Nanobody substitutions against a MIP18 family-like protein

The target was a MIP18 family-like domain-containing protein from an unclassified Candidatus Omnitrophota bacterium, and the sequence used may be just one domain of it. The site combined several loops with short helical stretches near the C-terminus. The binder was a nanobody, numbered here sequentially along its chain rather than by an antibody scheme. All structures and binding outcomes were computed, not measured.

Target sequence: MGTQLTREDVIAVAKQCFDPEIPVNIWDLGLIYDIDIPSGSDDVHIKMSLTSKACPAAQQIPEMLRSKLKVSGKTREIKIDLVFDPVWTPERISAEGKKKLGLLEE

Starting nanobody: QVQLQESGGGLVQPGGSLRLSCAASGSIVSNSTMGWYRQAPGKQRELVAAIISARALLYADSVKGRFTISRDNAKNTVYLQMNSLKPEDTAVYYCTALDWETGEKYWGQGTQVTVSS

A model of the two together, with the target as the first chain:
């Protein structure tokens, strides 16, 4: 039995998943709203959003995240809730994401 | 290389409106973060508005509800509609583009906006 997947492990995987329109990973975009990993469980529950409900390419992001987490070999069940309340706004972008997008003064 | 040309600045009375335009050479607008910065005399340059995508727009708190950034990819042009202008909006306004592929940031020469009675 391997080690339970940690919050940091989920974040690291999310940083490998990118928005199809904005060249920033989904963690730095602020698309991950919640990560719940119950103690003593190999299950992972994630709440996330998209930059736009209407973008067909973005609708595939939850499955990309699930697939990458599954290949970690540390999880049994991954439940991803795609939510649009609250609606995502660019204010959720991290400082690192803002720097990559040229939104910080240097 | 990329050149940015601002236009539309001028003198306007408080409560008035102006529309700034930024024409870019090449097809950079759709693959970059486009933005407007301003610098008033004796003050640091500040971000006014940025457009990352059609649905990802940022505004400084001081201009929210009064200014609107937009872009026309076919014309390779970015706009800043400025309504309900105040004397505090007086500044040189600069168009910017950050090319996502190269990481290079480009600046226009600036256009003066003066809001005065």

In the starting model, the binder's CDR1 residue Thr33 hydrogen-bonded to the backbone of target Leu101. From CDR2, Ile52 lay against target Ile22, Leu101 and Leu103, Arg55 met Ser52, Ala56 touched Trp88, and Leu58 covered Pro90, Glu91 and Leu103. From CDR3, Leu98 rested on target Leu101 and Gly102, Trp100 touched Pro23 and Leu101, and Lys105 hydrogen-bonded to the Gly102 backbone. In the framework, Tyr37 met target Glu105 and Lys64 formed a salt bridge with Glu91. Each trial made one substitution in the current lead, meaning the best design up to that point.

The first trial was Thr33Ile in CDR1, and versus the current lead it was predicted to bind worse. Isoleucine still touched target Leu101, but with no hydroxyl it could not keep the hydrogen bond to that residue's backbone. Elsewhere, binder Ser53 gained contact with target Ile22 and binder Leu98 lost contact with Gly102. The extra nonpolar surface apparently did not repay the lost bond.

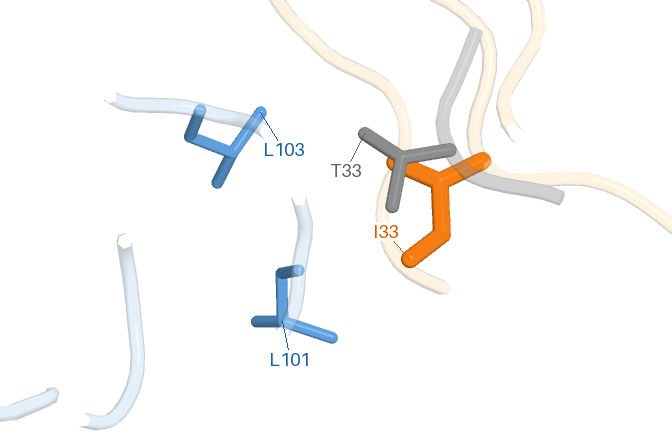
Thr33Ile beside target Leu101 and Leu103, with the old side chain in gray, the new one in orange and target residues in blue. The close-ups each come from a single predicted structure, whose polar contacts are dashed; a bond that most other predictions lack is treated as absent in the text.

With Thr33Tyr, predicted binding dropped sharply. The complex could not be modelled with confidence, so there were no new contacts to read. Tyrosine has a hydroxyl too, but at the far end of a ring, probably badly placed to reach the target Leu101 backbone as threonine did.

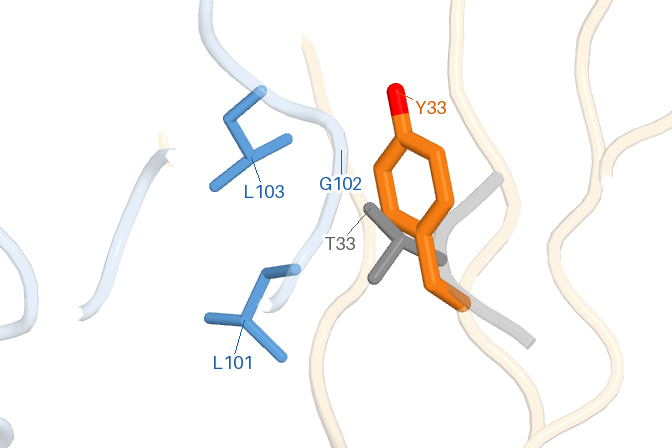
Thr33Tyr with target Leu101, Gly102 and Leu103.

The Ile52Arg variant, in CDR2, was expected to bind far less tightly than the current lead. Isoleucine had sat among the hydrophobic target residues Ile22, Leu101 and Leu103, while arginine gave no reliable binding arrangement. Putting a long, charged side chain into such greasy surroundings was likely costly.

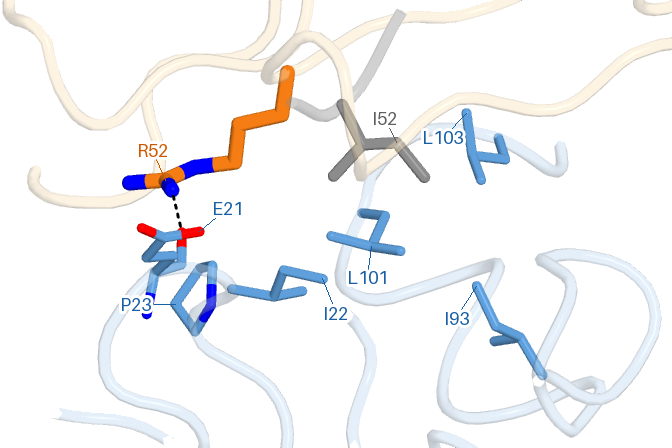
Ile52Arg with target Ile22, Leu101, Leu103 and nearby residues.

For Thr33Trp, the affinity prediction pointed down. The model left the binder's placement uncertain. A bulky indole would be hard to fit where a small threonine had approached the backbone of target Leu101, which may have been the trouble.

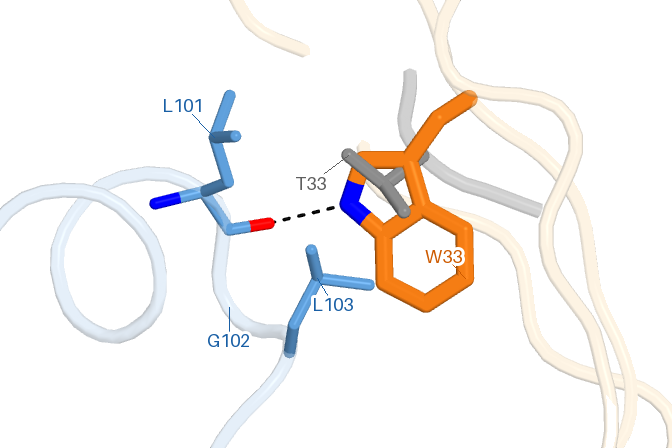
Thr33Trp shown with target Leu101, Gly102 and Leu103.

When it came to Thr33Phe, modelled binding got much worse. Again no trustworthy complex emerged. Phenylalanine adds bulk and offers no side-chain hydrogen bond to target Leu101. Taken with the other replacements, this suggested that position 33 needed a small polar group more than a larger surface.

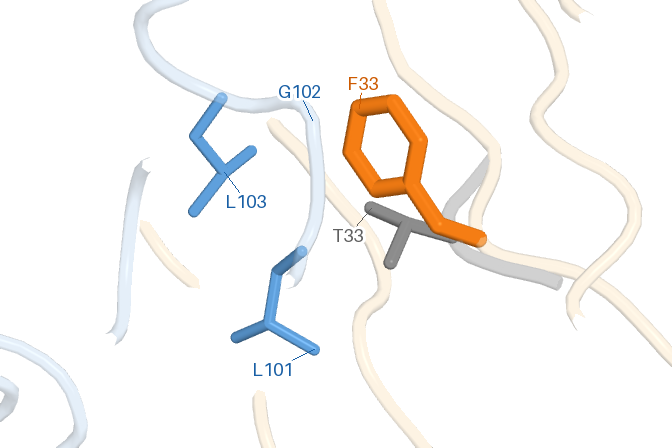
Thr33Phe next to target Leu101, Gly102 and Leu103.

Versus the current lead, Arg55Ser in CDR2 was predicted to bind better. Arginine had leaned on target Ser52 and hydrogen-bonded to it, whereas serine bonded to the backbone of the adjacent Thr51. A short side chain gives up less freedom on binding than a long, flexible one, which may have made this the cheaper way to engage the loop. The variant became the current lead.

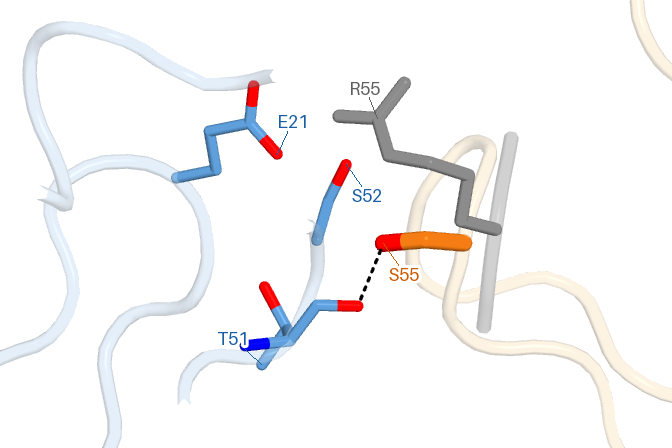
Arg55Ser with target Glu21, Thr51 and Ser52.

Given Thr33Trp again, now alongside Ser55, predicted binding fell steeply. As before, a model with threonine bonded to the target Leu101 backbone gave way to one with no dependable placement. The change in CDR2 had evidently not made tryptophan acceptable here.

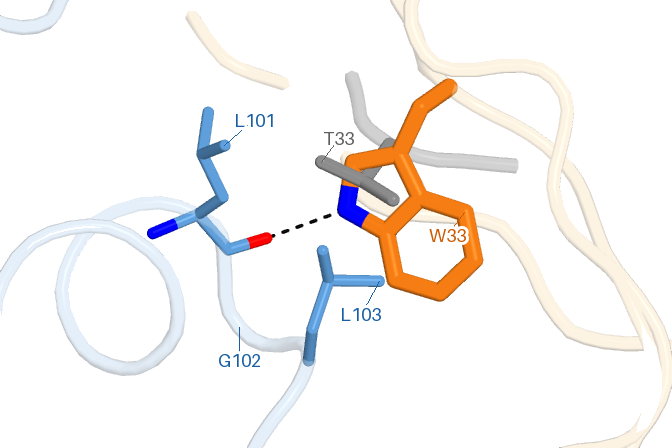
Thr33Trp in the Ser55 background, with target Leu101, Gly102 and Leu103.

The Leu57Ile variant, in CDR2, was expected to bind about as well as the current lead. Both isomers only grazed target Pro90, so moving the side chain's branch point probably had little to act on. Leu57 was kept.

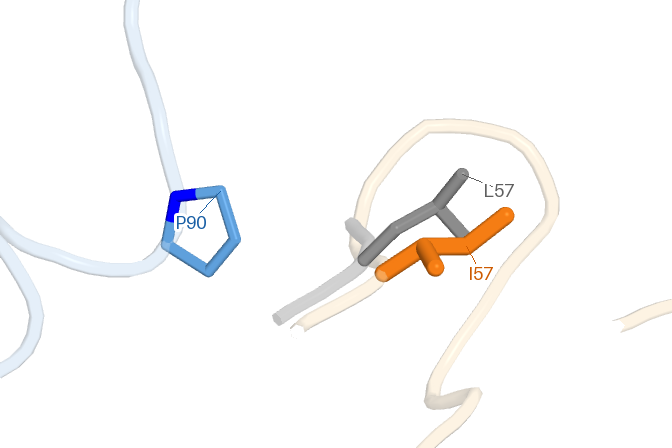
Leu57Ile near target Pro90.

For Ile52Ala, the computed affinity came out far lower. In the current lead, isoleucine was nestled against target Ile22 and Leu101, and with alanine the binding arrangement became uncertain. A lone methyl group probably left that hydrophobic space unfilled. Being nonpolar was apparently not enough without some size.

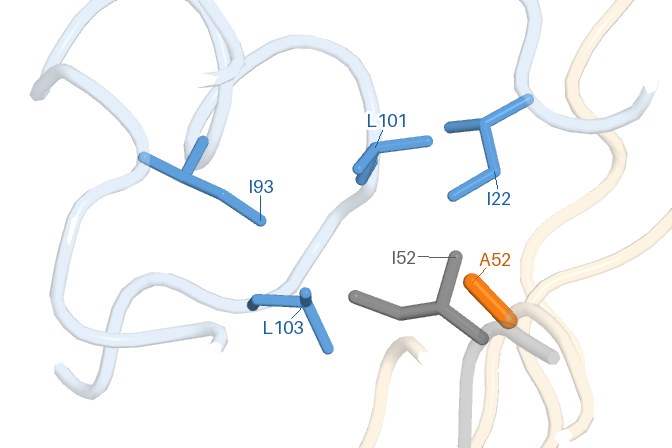
Ile52Ala among target Ile22, Ile93, Leu101 and Leu103.

As for Leu98Phe in CDR3, predicted binding got better. Phenylalanine lay against the same target residues as leucine, Leu101 and Gly102, and binder Ser55 picked up contact with target Ser52. Unchanged partners did not by themselves explain the gain, but a flat ring may cover the backbone exposed at a glycine more fully. Phe98 joined Ser55 in the current lead.

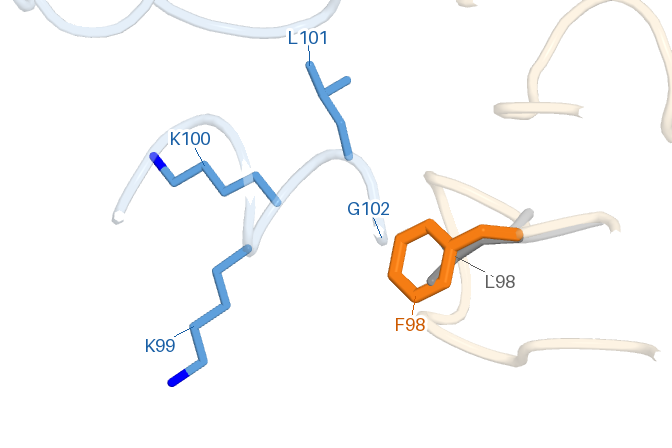
Leu98Phe with the target stretch from Lys99 to Gly102.

Compared with that lead, Phe98Ile was predicted to bind far worse. Isoleucine kept the contact with target Gly102 but lost the one with Leu101. It is hydrophobic, yet shorter and branched close to the backbone, so it probably could not span the surface the ring had covered.

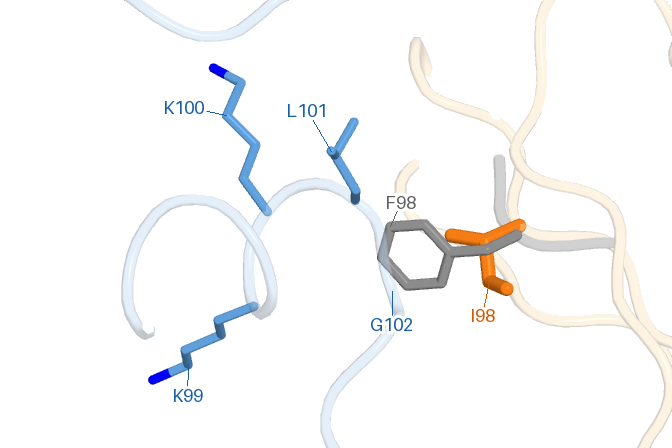
Phe98Ile with target Lys99, Lys100, Leu101 and Gly102.

With Ile52Val, modelled binding stayed about level. Valine preserved the contacts with target Ile22 and Leu101. Meanwhile, binder Ser53 came against target Ile22 and binder Leu58 lost touch with Glu91. Unlike alanine, valine seemed to retain enough branched, nonpolar bulk for this spot. With no clear gain, Ile52 remained.

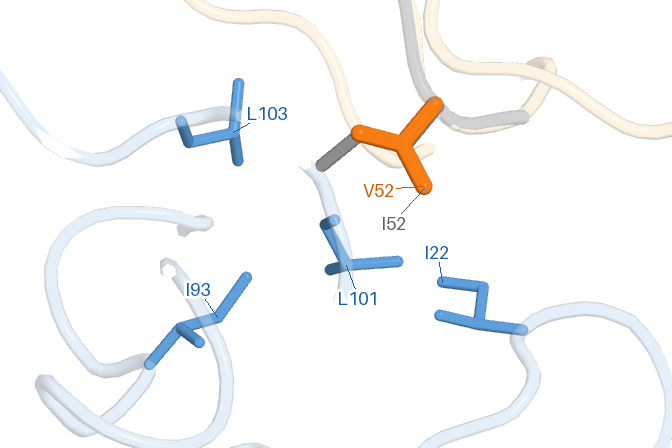
Ile52Val among target Ile22, Ile93, Leu101 and Leu103.

The Trp100Val variant, in CDR3, was expected to bind less tightly than the current lead. Valine still touched target Pro23 and Leu101, but presumably covered less of them than the indole, a ring well suited to lying against proline. CDR2 contacts changed too. Binder Ser53 met target Ile22, Ser55 gained a hydrogen bond to Glu21 while losing contact with Ser52, and Leu58 came away from Leu103. The loss therefore could not be pinned on local packing alone.

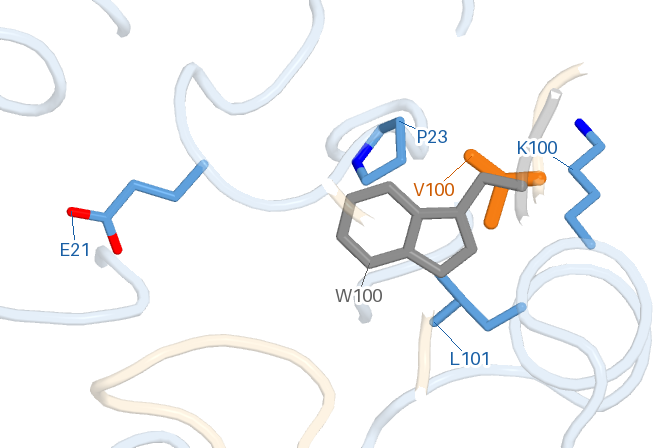
Trp100Val with target Glu21, Pro23, Lys100 and Leu101.

Phe98Val registered a fall in predicted affinity. Like isoleucine, valine touched target Gly102 but no longer reached Leu101, consistent with a need for more reach and surface here. The contacts did not explain why the smaller valine suffered less than isoleucine.

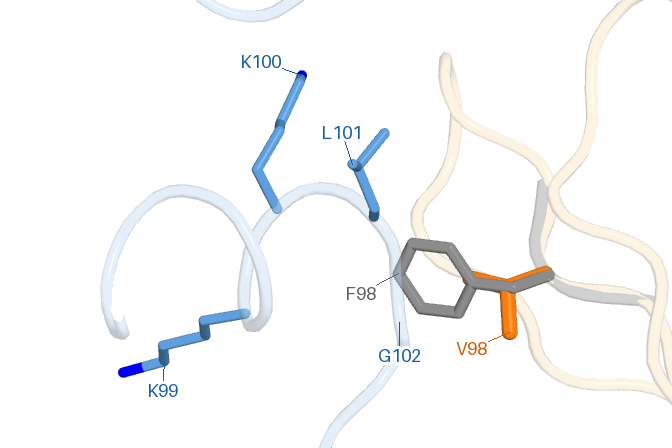
Phe98Val beside target Lys99, Lys100, Leu101 and Gly102.

When it came to Ser53Thr in CDR2, computed binding improved. Serine had only brushed target Glu21 and Ile22, whereas threonine settled against Ile22. Its added methyl group plausibly extended the hydrophobic contact that binder Ile52 already made with that residue, while keeping a hydroxyl. Thr53 was carried forward with Ser55 and Phe98.

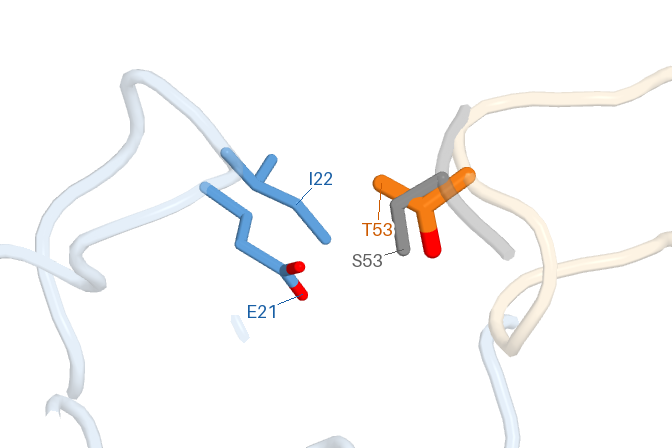
Ser53Thr next to target Glu21 and Ile22.

Versus the current lead, Met34Leu in CDR1 was predicted to bind about equally well. Neither side chain made a consistent contact with the target. This position usually points into a nanobody's core, where one medium-sized hydrophobic residue can often replace another. Met34 was retained.

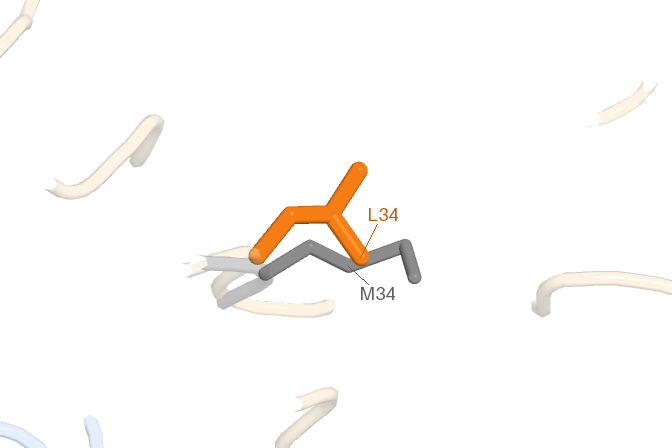
Ala56Glu's CDR2 was not the view here: Met34Leu is shown, with no target residue close enough to draw.

Given Ala56Glu in CDR2, predicted binding dropped heavily. Alanine had simply rested against target Trp88. Glutamate kept that contact and also touched and hydrogen-bonded to Thr51, but it brought its negative charge close to target Glu21. Repulsion, perhaps with the cost of stripping water from a carboxylate, likely outweighed the new bond. More contacts did not mean a better prediction.

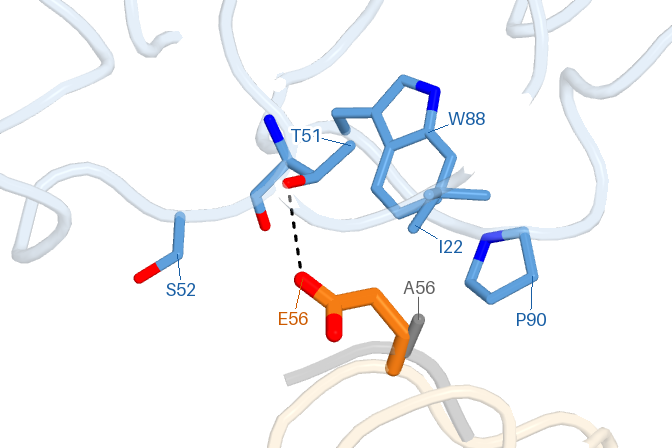
Ala56Glu with target Thr51, Ser52, Trp88 and nearby residues.

The Glu101Ser variant, in the binder's CDR3, was expected to bind about as tightly as the current lead. Neither glutamate nor serine engaged the target in any lasting way, so removing this charge probably went unnoticed at the interface. The binder kept Glu101.

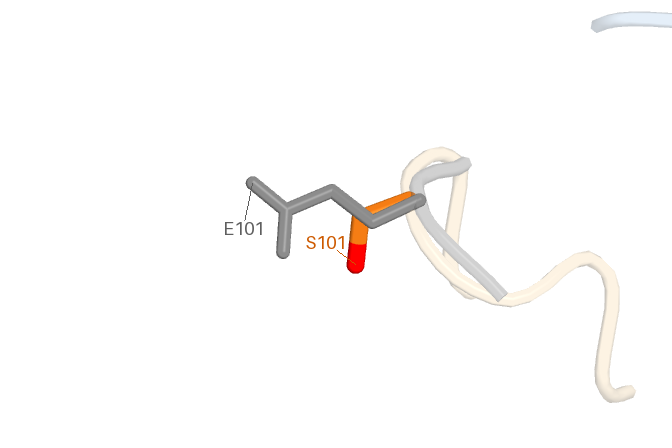
Glu101Ser, with no target residue near enough to be drawn.

For Phe98Gln, the affinity forecast was lower. In the current lead, the ring by now touched target Lys100 as well as Leu101 and Gly102. Glutamine reached Leu101 and Gly102 but not Lys100. Length alone was apparently insufficient, and a flexible polar side chain was probably a poor stand-in for a broad nonpolar face.

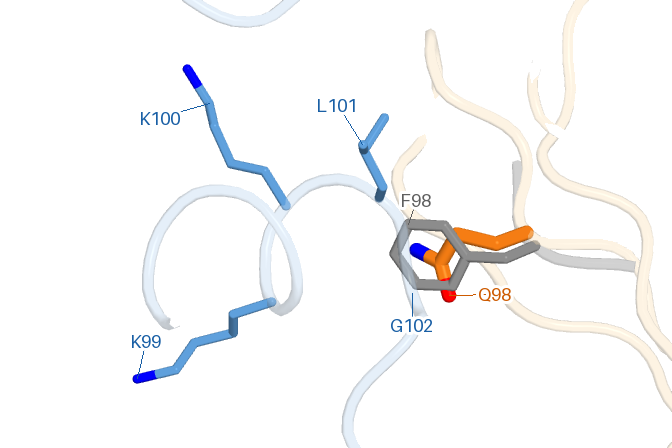
Phe98Gln with target Lys99, Lys100, Leu101 and Gly102.

The best design overall was Ser53Thr/Arg55Ser/Leu98Phe. It was predicted to bind far better than the starting nanobody, and its interface was modelled with confidence.

Final nanobody: QVQLQESGGGLVQPGGSLRLSCAASGSIVSNSTMGWYRQAPGKQRELVAAIITASALLYADSVKGRFTISRDNAKNTVYLQMNSLKPEDTAVYYCTAFDWETGEKYWGQGTQVTVSS

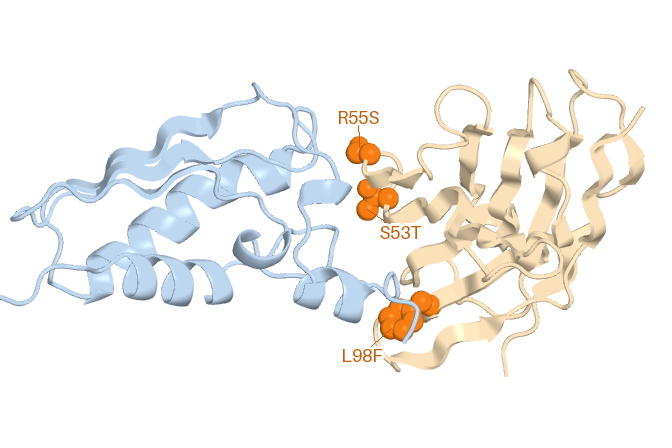
The whole final complex, with the target in pale blue, the binder in pale orange and the side chains that differ from the start as orange spheres.

Taken together, the predictions favored a binder that surrounded target Leu101 and the nearby Ile22, Pro23, Gly102 and Leu103 with well-fitted side chains. Binder position 33 did best as threonine, small and able to hydrogen-bond to the Leu101 backbone. Position 52 needed a medium, branched hydrophobic residue, either isoleucine or valine, and threonine at 53 added packing against Ile22. CDR3 did best with aromatic rings, Phe98 across target Lys100, Leu101 and Gly102, and Trp100 against Pro23 and Leu101.

Toward target Thr51 and Trp88, the predictions favored small, uncharged residues, serine at binder position 55 and alanine at 56. Ser55 had no clear target contact in the final model, so shedding arginine may have mattered as much as any bond serine made. Conservative changes at 34 and 57, and removing the charge at 101, made little difference.

Other binder residues supported the final interface but were never varied. Leu58 lay against target Pro90, Glu91 and Leu103, Lys64 paired with Glu91, Tyr37 hydrogen-bonded to Glu105, and Lys105 bonded to the Gly102 backbone. Binder Asp61 sat close to the like charge of target Glu91, a possible liability that went untested.

The predictions argued against larger side chains at binder position 33, arginine or alanine at 52, smaller or polar replacements for Phe98, valine in place of Trp100, and a negative charge at 56, close to target Glu21.